# Tuning a minibinder against a MarR family regulator

The target is a MarR family transcriptional regulator from Actinomycetes.

Target sequence: MDEVNVLPQQLDLTAGLIRSSALVQDILAAASAEHGLTPQQSQLMCVVGDTPSSMVRLGALLRIGKSSMTGLVHRAEQAGLIQRAPDPGDGRSTLIMLTAEGRRANSAFRATVGERIEHIIATLSAAERSNLTAALSRVALTNQAPQTWPTEQED

Starting minibinder: MKSLKEKFDELLDKFFKKAKEAFKDYKGDIKKFEKEFKKMYKDLIKEFKKYVKKHDDDFSDEDFEDYLDLIATLVKYYLKYLKRRFKK

Predicted structure:
């Protein structure tokens, strides 16, 4: 009697996660380049979104050091993507927020990524997509995965 | 004549300066601060609309709406942040 549920050419979970992550990173990099952005600029804009945030908070969310964060913010500001708002509770610091141009670029970038993610998952059934969403959400939230693609503000 | 961006940036800078002063002046009175913040927001909108109307032929409707959306975001999220700082 043959096995009822033989799946052809299946990656194990570890390989599947690692290779899927690499695929998504390639999509993010390509989408960034298409919009004239570095991957770091795209990631910064996504994390800032609509919420003015301190450099300390942004560095924690992006999991990069202070010197790298300072350079990223400077280049994004020179590119007209971000601007500063005062933080009156700390007279020496400012909050980072998107410019109108940054909001437009972020929206376009996120739309391109969303479209390409839809394309690569096109062969999954609705049930497979639902199960994958639930499993990935549980893993990411339980393990406090980096908040590089915020869906809600947690301030 | 200033570009739309240059005029907006000018008005936004004035707004931020006033917001910083109001935060200091009304520290401990969140209701008075919120009232003044919303007045400054309305003044920003009024001056920006006045400038756009004066120079109607020079600016696209889409660009104008992008700046209005940014101002609305400011009122929602920046005010929320500042109010939380009063409570601390």
């Amino acid at each position: 009697m043959d096995e009822v549920n033989v799946l052809p050419q299946q990656l194990d979970l570890t390989a599947g996660l690692i290779r899927s992550s690499a695929l998504v990173q390639d999509i993010l990099a390509a989408a960034s380049a298409e919009h004239g952005l570095t991957p770091q600029q795209s990631q910064l804009m996504c994390v800032v979104g609509d919420t003015p945030s301190s450099m300390v908070r942004l560095g924690a969310l992006l999991r990069i050091g202070k010197s790298s964060m300072t350079g990223l913010v400077h280049r994004a500001e020179q590119a007209g993507l971000i601007q500063r708002a005062p933080d009156p509770g700390d007279g020496r610091s400012t909050l980072i927020m998107l410019t109108a141009e940054g909001r437009r670029a972020n929206s376009a970038f996120r739309a391109t990524v969303g479209e390409r993610i839809e394309h690569i998952i096109a062969t999954l059934s609705a049930a497979e997509r639902s199960n994958l969403t639930a499993a990935l959400s549980r893993v990411a939230l339980t393990n406090q995965a980096p908040q590089t693609w915020p869906t809600e503000q947690e301030d | 004549m200033k570009s739309l961006k240059e005029k907006f940036d000018e008005l936004l800078d004035k707004f931020f300066k006033k917001a910083k002063e109001a935060f200091k002046d009304y520290k401990g009175d969140i209701k008075k601060f919120e009232k003044e913040f919303k007045k400054m927001y309305k003044d920003l909108i009024k001056e920006f609309k006045k400038y756009v109307k004066k120079h109607d032929d020079d600016f696209s409707d889409e660009d104008f709406e992008d700046y209005l959306d940014l101002i609305a975001t400011l009122v929602k999220y920046y005010l929320k942040y500042l109010k939380r700082r009063f409570k601390k």

Every structure and binding effect described here is computed rather than measured.

## The surface around target Met97

Against the starting design, our first baseline, the mutant with D9L, L74G and Y78F is predicted to lose heavily on binding. In the binder's helix 3, Leu74 originally rests on target Met97, while Tyr78 touches target Pro52, Ala85 and Leu95 and hydrogen-bonds to the Pro86 backbone. Binder Asp9 only grazes target Gln83. The mutant cannot be placed reliably, perhaps because it gives up both leucine's packing and tyrosine's hydroxyl.

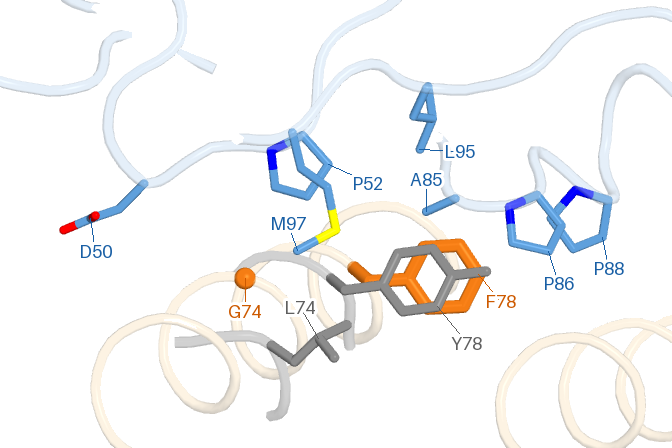
Y78F and L74G overlaid on the baseline pose, with old side chains gray, new ones orange, and target residues including Pro86 and Met97 blue. The close-ups each come from a single predicted structure, whose polar contacts are dashed; the text follows the consensus of the predictions, so the two can differ.

With L70Q and Y78W, modelled binding is far weaker than the baseline's, and no convincing complex forms. Binder Leu70 normally lies against target Met97 and Arg103. Glutamine makes that spot polar, and tryptophan may be too bulky to replace binder Tyr78, but their effects cannot be separated.

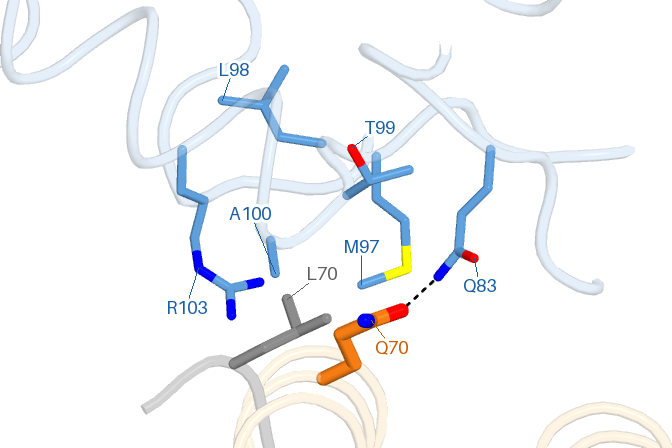
L70Q beside target Met97, Thr99, Ala100 and Arg103.

Add D63S and L70V, and the target is expected to find the binder a much looser partner. Serine cannot keep binder Asp63's salt bridge to target Arg104, and valine has less reach than leucine toward target Met97. Either could matter, though the mutant's placement is too uncertain to tell.

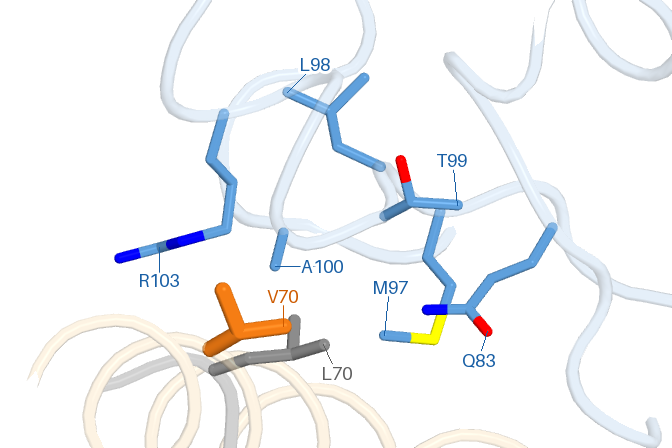
L70V overlaid on the baseline pose, near target Met97 and Arg103.

The combination of D9Q, E62K and L70E wins on predicted binding. Binder Glu70 trades leucine's contacts for target Thr99 and Ala100, hydrogen-bonding to the Ala100 backbone. A target helix begins there, and exposed backbone NH groups at helix starts often welcome a carboxylate.

Binder position 9 still only brushes target Gln83, and position 62 has no lasting contact, so Glu70 is the likeliest contributor, though unproven. Binder Leu12 and Phe16 also gain target Gln83, and binder Lys20 gains target Pro86, while salt bridges to target Glu101 and Arg104 disappear. This mutant becomes the baseline.

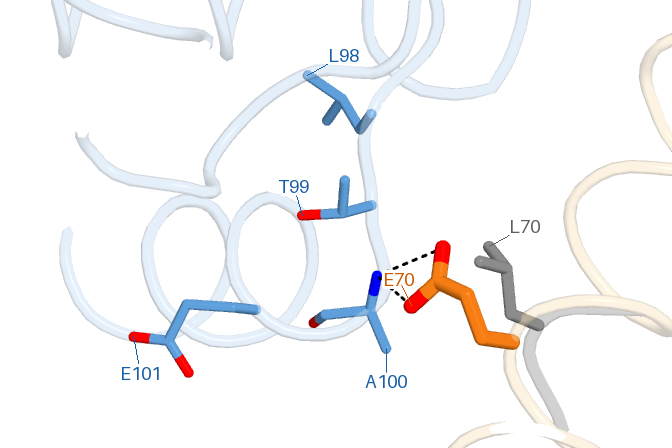
L70E near target Thr99, Ala100 and Glu101, with the old binder overlaid on the new pose.

## Binder positions 16, 73 and 77

The F16H and Y77H mutant is computed to bind far more weakly than the baseline, with no dependable pose. Binder Phe16, in helix 1, had covered target Gln83, Ala85 and Pro86, while binder Tyr77 lay against target Asp50 and Arg103. Histidine is smaller and more polar than either residue, so packing may suffer at one or both sites.

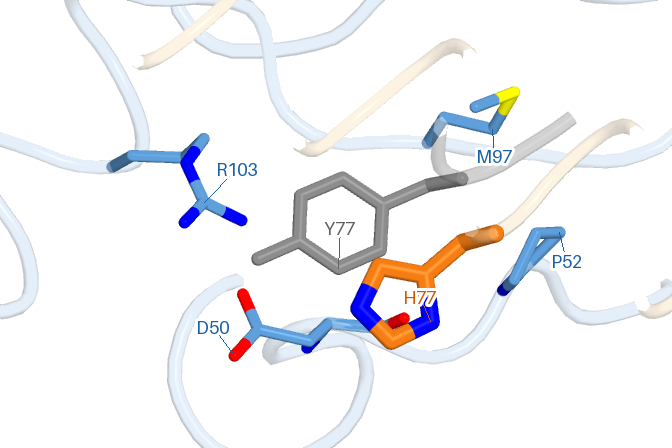
Y77H beside target Asp50, Pro52, Met97 and Arg103.

Pairing F16H with T73I gives the target a tighter predicted partner. Where binder Thr73 touched only target Arg103, Ile73 also reaches target Asp50, Pro52 and Met97. A larger, nonpolar side chain plausibly suits the proline ring and methionine better than threonine does. Binder His16 keeps target Ala85 and Pro86 but releases Gln83.

The binder shifts, and its Asp63 and Asp66 regain their salt bridges to target Arg104. Both substitutions carry into the new baseline. Since the previous mutant also had F16H, the contrast between them comes from binder positions 73 and 77.

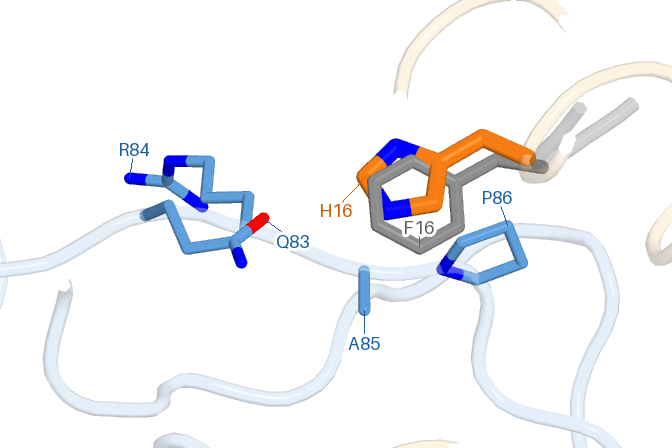
F16H beside target Gln83, Arg84, Ala85 and Pro86.

## From target Glu101 to the Pro88 loop

Against this baseline, E21R, Y67K and Y81V together lose badly on computed binding. Binder Tyr67, in helix 3, had packed against target Ala100 and Glu101 and hydrogen-bonded to the latter. Lysine might seem a natural partner for that glutamate, yet it merely skims target Gln83. Binder Val81 loses tyrosine's hold on target Pro88 and Gly89, and binder position 21 makes no regular contact either way.

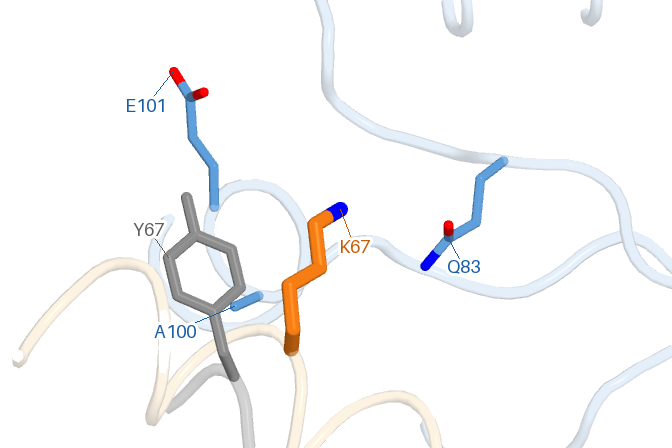
Y67K with target Gln83, Ala100 and Glu101.

A binder carrying H16F, Y67K and D69E has far weaker predicted binding than the baseline. In a shifted pose, its restored Phe16 touches target Pro86 but not Ala85, and its Glu69 preserves aspartate's salt bridge to target Arg103. Binder Lys67 again abandons target Ala100 and Glu101, making it the main suspect.

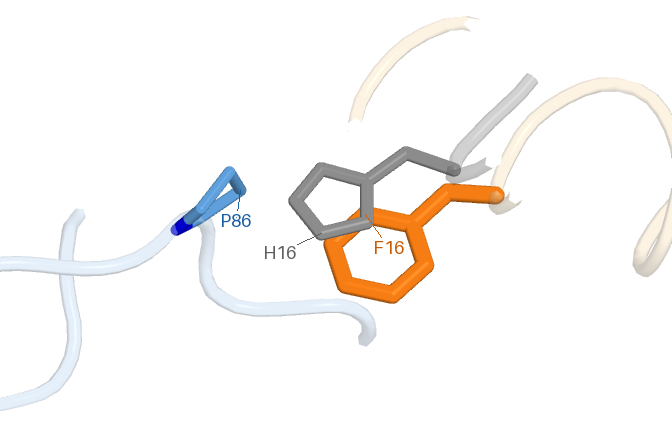
H16F near target Pro86, with the old binder overlaid on the new pose.

Introducing F23Y, Y77H and Y81V is expected to make a much looser partner. All three original binder rings touch target Pro88, with binder Tyr77 also meeting target Pro52 and Leu95. No trustworthy pose emerges, but shrinking two rings and adding a hydroxyl to the third could erode this largely nonpolar packing.

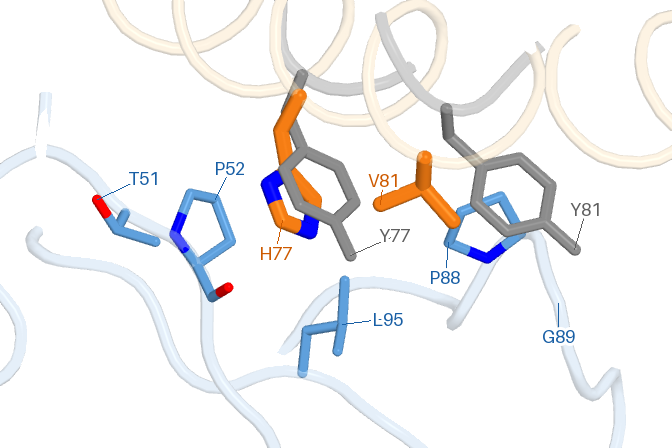
Y77H and Y81V near target Pro52, Pro88, Gly89 and Leu95.

Y67K with Y77H is predicted to lose to the baseline by a wide margin. Binder His77 holds target Pro52 and Leu95 but no longer reaches Pro88, consistent with its smaller ring. Binder Lys67 finds no stable partner, and the salt bridge from binder Asp63 to target Arg104 breaks.

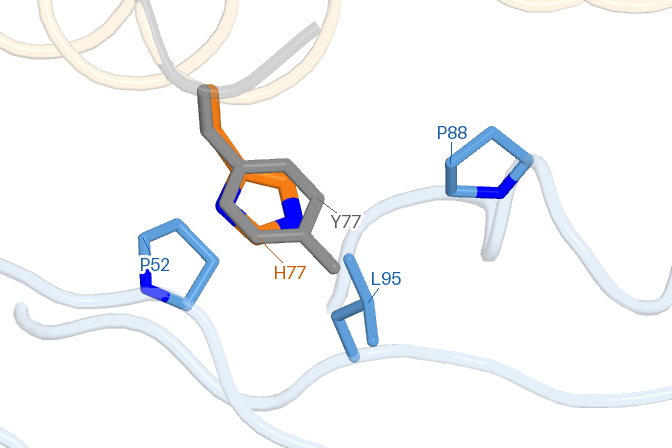
Y77H beside target Pro52, Pro88 and Leu95.

With V52A and Y67K, modelled binding is much weaker than the baseline's. Binder position 52, in helix 2, stays off the interface, while Lys67 forfeits tyrosine's contacts with target Ala100 and Glu101. That again implicates the missing tyrosine, although alanine could also affect the binder's own fold.

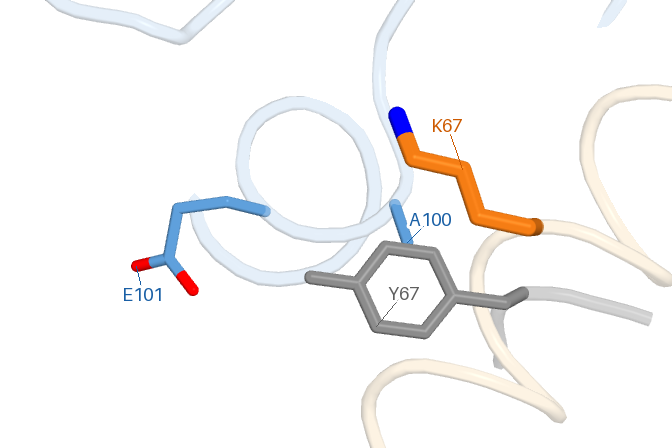
Y67K beside target Ala100 and Glu101.

## Along the binder's helix 3

Build in K62R, I73F and L74V, and the target gets a far looser predicted partner, with no well-defined pose. Binder Lys62 had only grazed target Arg104, so the central substitutions look more important. Phenylalanine may crowd binder Ile73's site by target Pro52 and Met97, while valine may fall short of binder Leu74's contacts with target Ala85 and Met97.

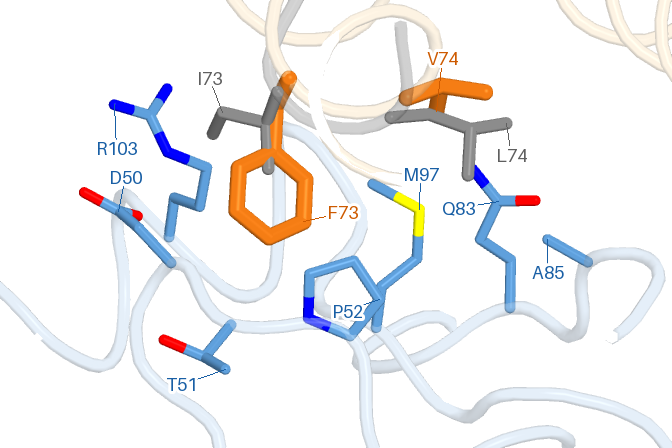
I73F and L74V overlaid on the baseline pose, near target Pro52, Ala85, Met97 and Arg103.

The D66E, L74F and Y78L mutant loses to the baseline on computed binding, though less severely. Binder Glu66 retains the salt bridge to target Arg104. Binder Phe74 leaves target Met97 for Pro86, and binder Leu78 still touches target Pro88 but lacks the hydroxyl that bonded to the Pro86 backbone. The pose shifts, and new contacts, including a hydrogen bond from binder Gln9 to the target's Arg84 backbone, may partly compensate.

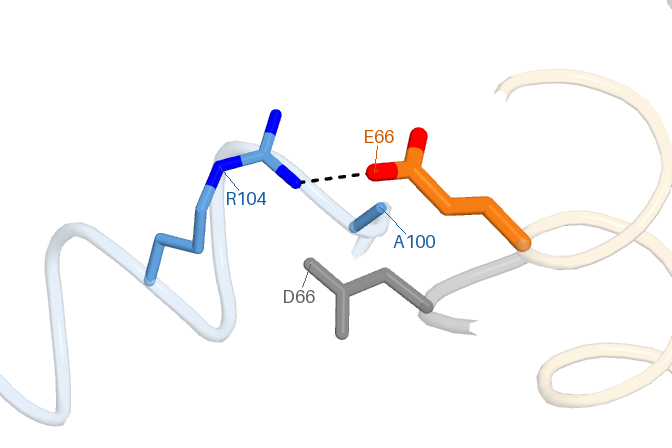
D66E beside target Ala100 and Arg104.

## The binder's helix 1 and its neighbors

With K20Y, F23L and Y81F, the binder is modelled to bind far more weakly than the baseline. Its Lys20 had rested on target Pro86, its Phe23 on target Pro88, and its Tyr81 on target Pro88 and Gly89. Reshaping all three may spoil the fit around this loop, but without a reliable pose the cause stays open.

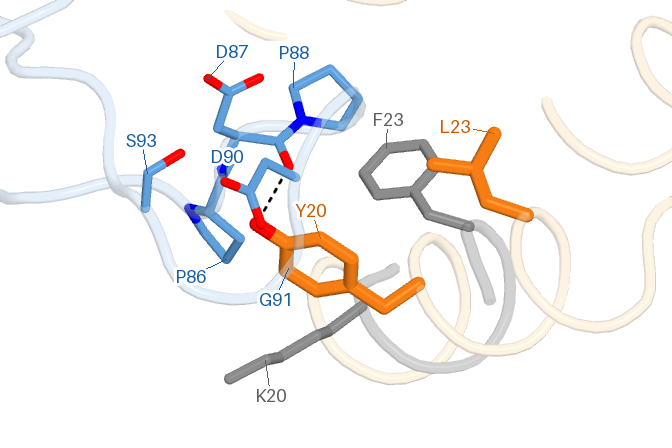
K20Y and F23L near target Pro86, Asp87, Pro88 and Gly91.

E21R plus Y67K is expected to leave the target with a much looser partner. Binder Arg21 makes no lasting contact, and binder Lys67 exchanges tyrosine's grip for a faint brush with target Gln83. Binder Tyr81 is intact this time, so this pair produces a large drop even without Y81V.

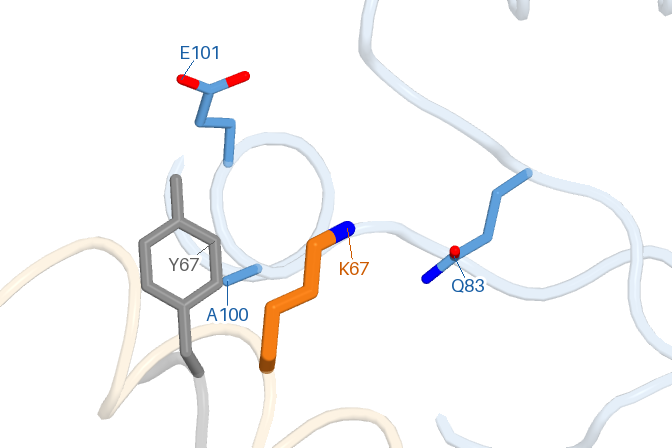
Y67K near target Gln83, Ala100 and Glu101.

Against the baseline, K20F, F23W and Y81F are predicted to lose heavily. Binder Phe81 keeps tyrosine's contacts with target Pro88 and Gly89, which points toward the bulkier helix 1 residues. There, binder Phe20 meets target Gly91 instead of Pro86, and binder Trp23 loses touch with target Pro88.

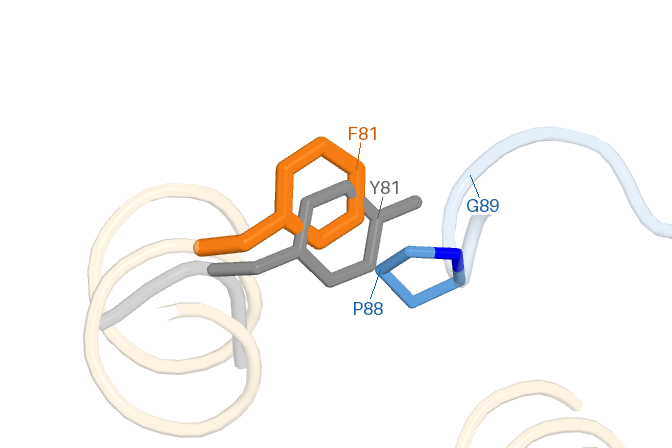
Y81F beside target Pro88 and Gly89.

The L12V and F23Y mutant shows far weaker computed binding than the baseline. Binder Val12 packs against target Pro86, where leucine only skimmed Gln83, but binder Tyr23 lets go of target Pro88, perhaps because its hydroxyl fits poorly. Binder Lys5, His16 and Lys20 also lose their contacts with target Glu101, Ala85 and Pro86, respectively. Unrelated mutants share those losses, so they do not pinpoint a cause.

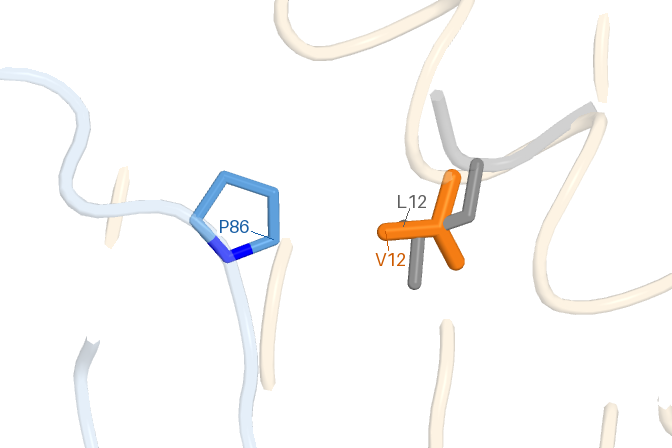
L12V near target Pro86, with the old binder overlaid on the new pose.

## The whole interface

The best design carries D9Q, F16H, E62K, L70E and T73I. Its interface is confidently modelled, and its predicted binding is far better than the starting design's.

Final sequence: MKSLKEKFQELLDKFHKKAKEAFKDYKGDIKKFEKEFKKMYKDLIKEFKKYVKKHDDDFSDKDFEDYLDEIAILVKYYLKYLKRRFKK

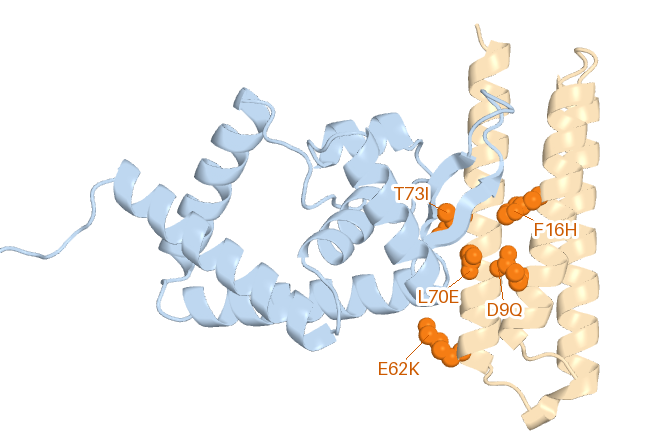
The final complex, with the target pale blue, the binder pale orange and the substituted side chains as orange spheres.

The predictions favor a binder whose helix 3 carries most of the interface. At its center, they prefer medium-sized aliphatic side chains, Ile73 and Leu74, over target Met97. Nearby, binder Glu70 accepts a backbone hydrogen bond from target Ala100, and binder Tyr67 offers a ring and a hydroxyl to target Ala100 and Glu101. Acidic residues at binder positions 63, 66 and 69 complement target Arg104 and Arg103.

Around target Pro88, the favored binder residues are aromatic: Phe23, Tyr77, Tyr78 and Tyr81, with Tyr78 also bonding to the target's Pro86 backbone. Binder His16 and Lys20 cover Pro86 from helix 1.

The predictions argue most consistently against lysine at binder position 67. They also discourage histidine at 77, valine at 81, replacing Phe23 or Tyr78, enlarging Ile73 and resizing Leu74. Because every mutant combines substitutions, each of these single-position preferences remains an inference.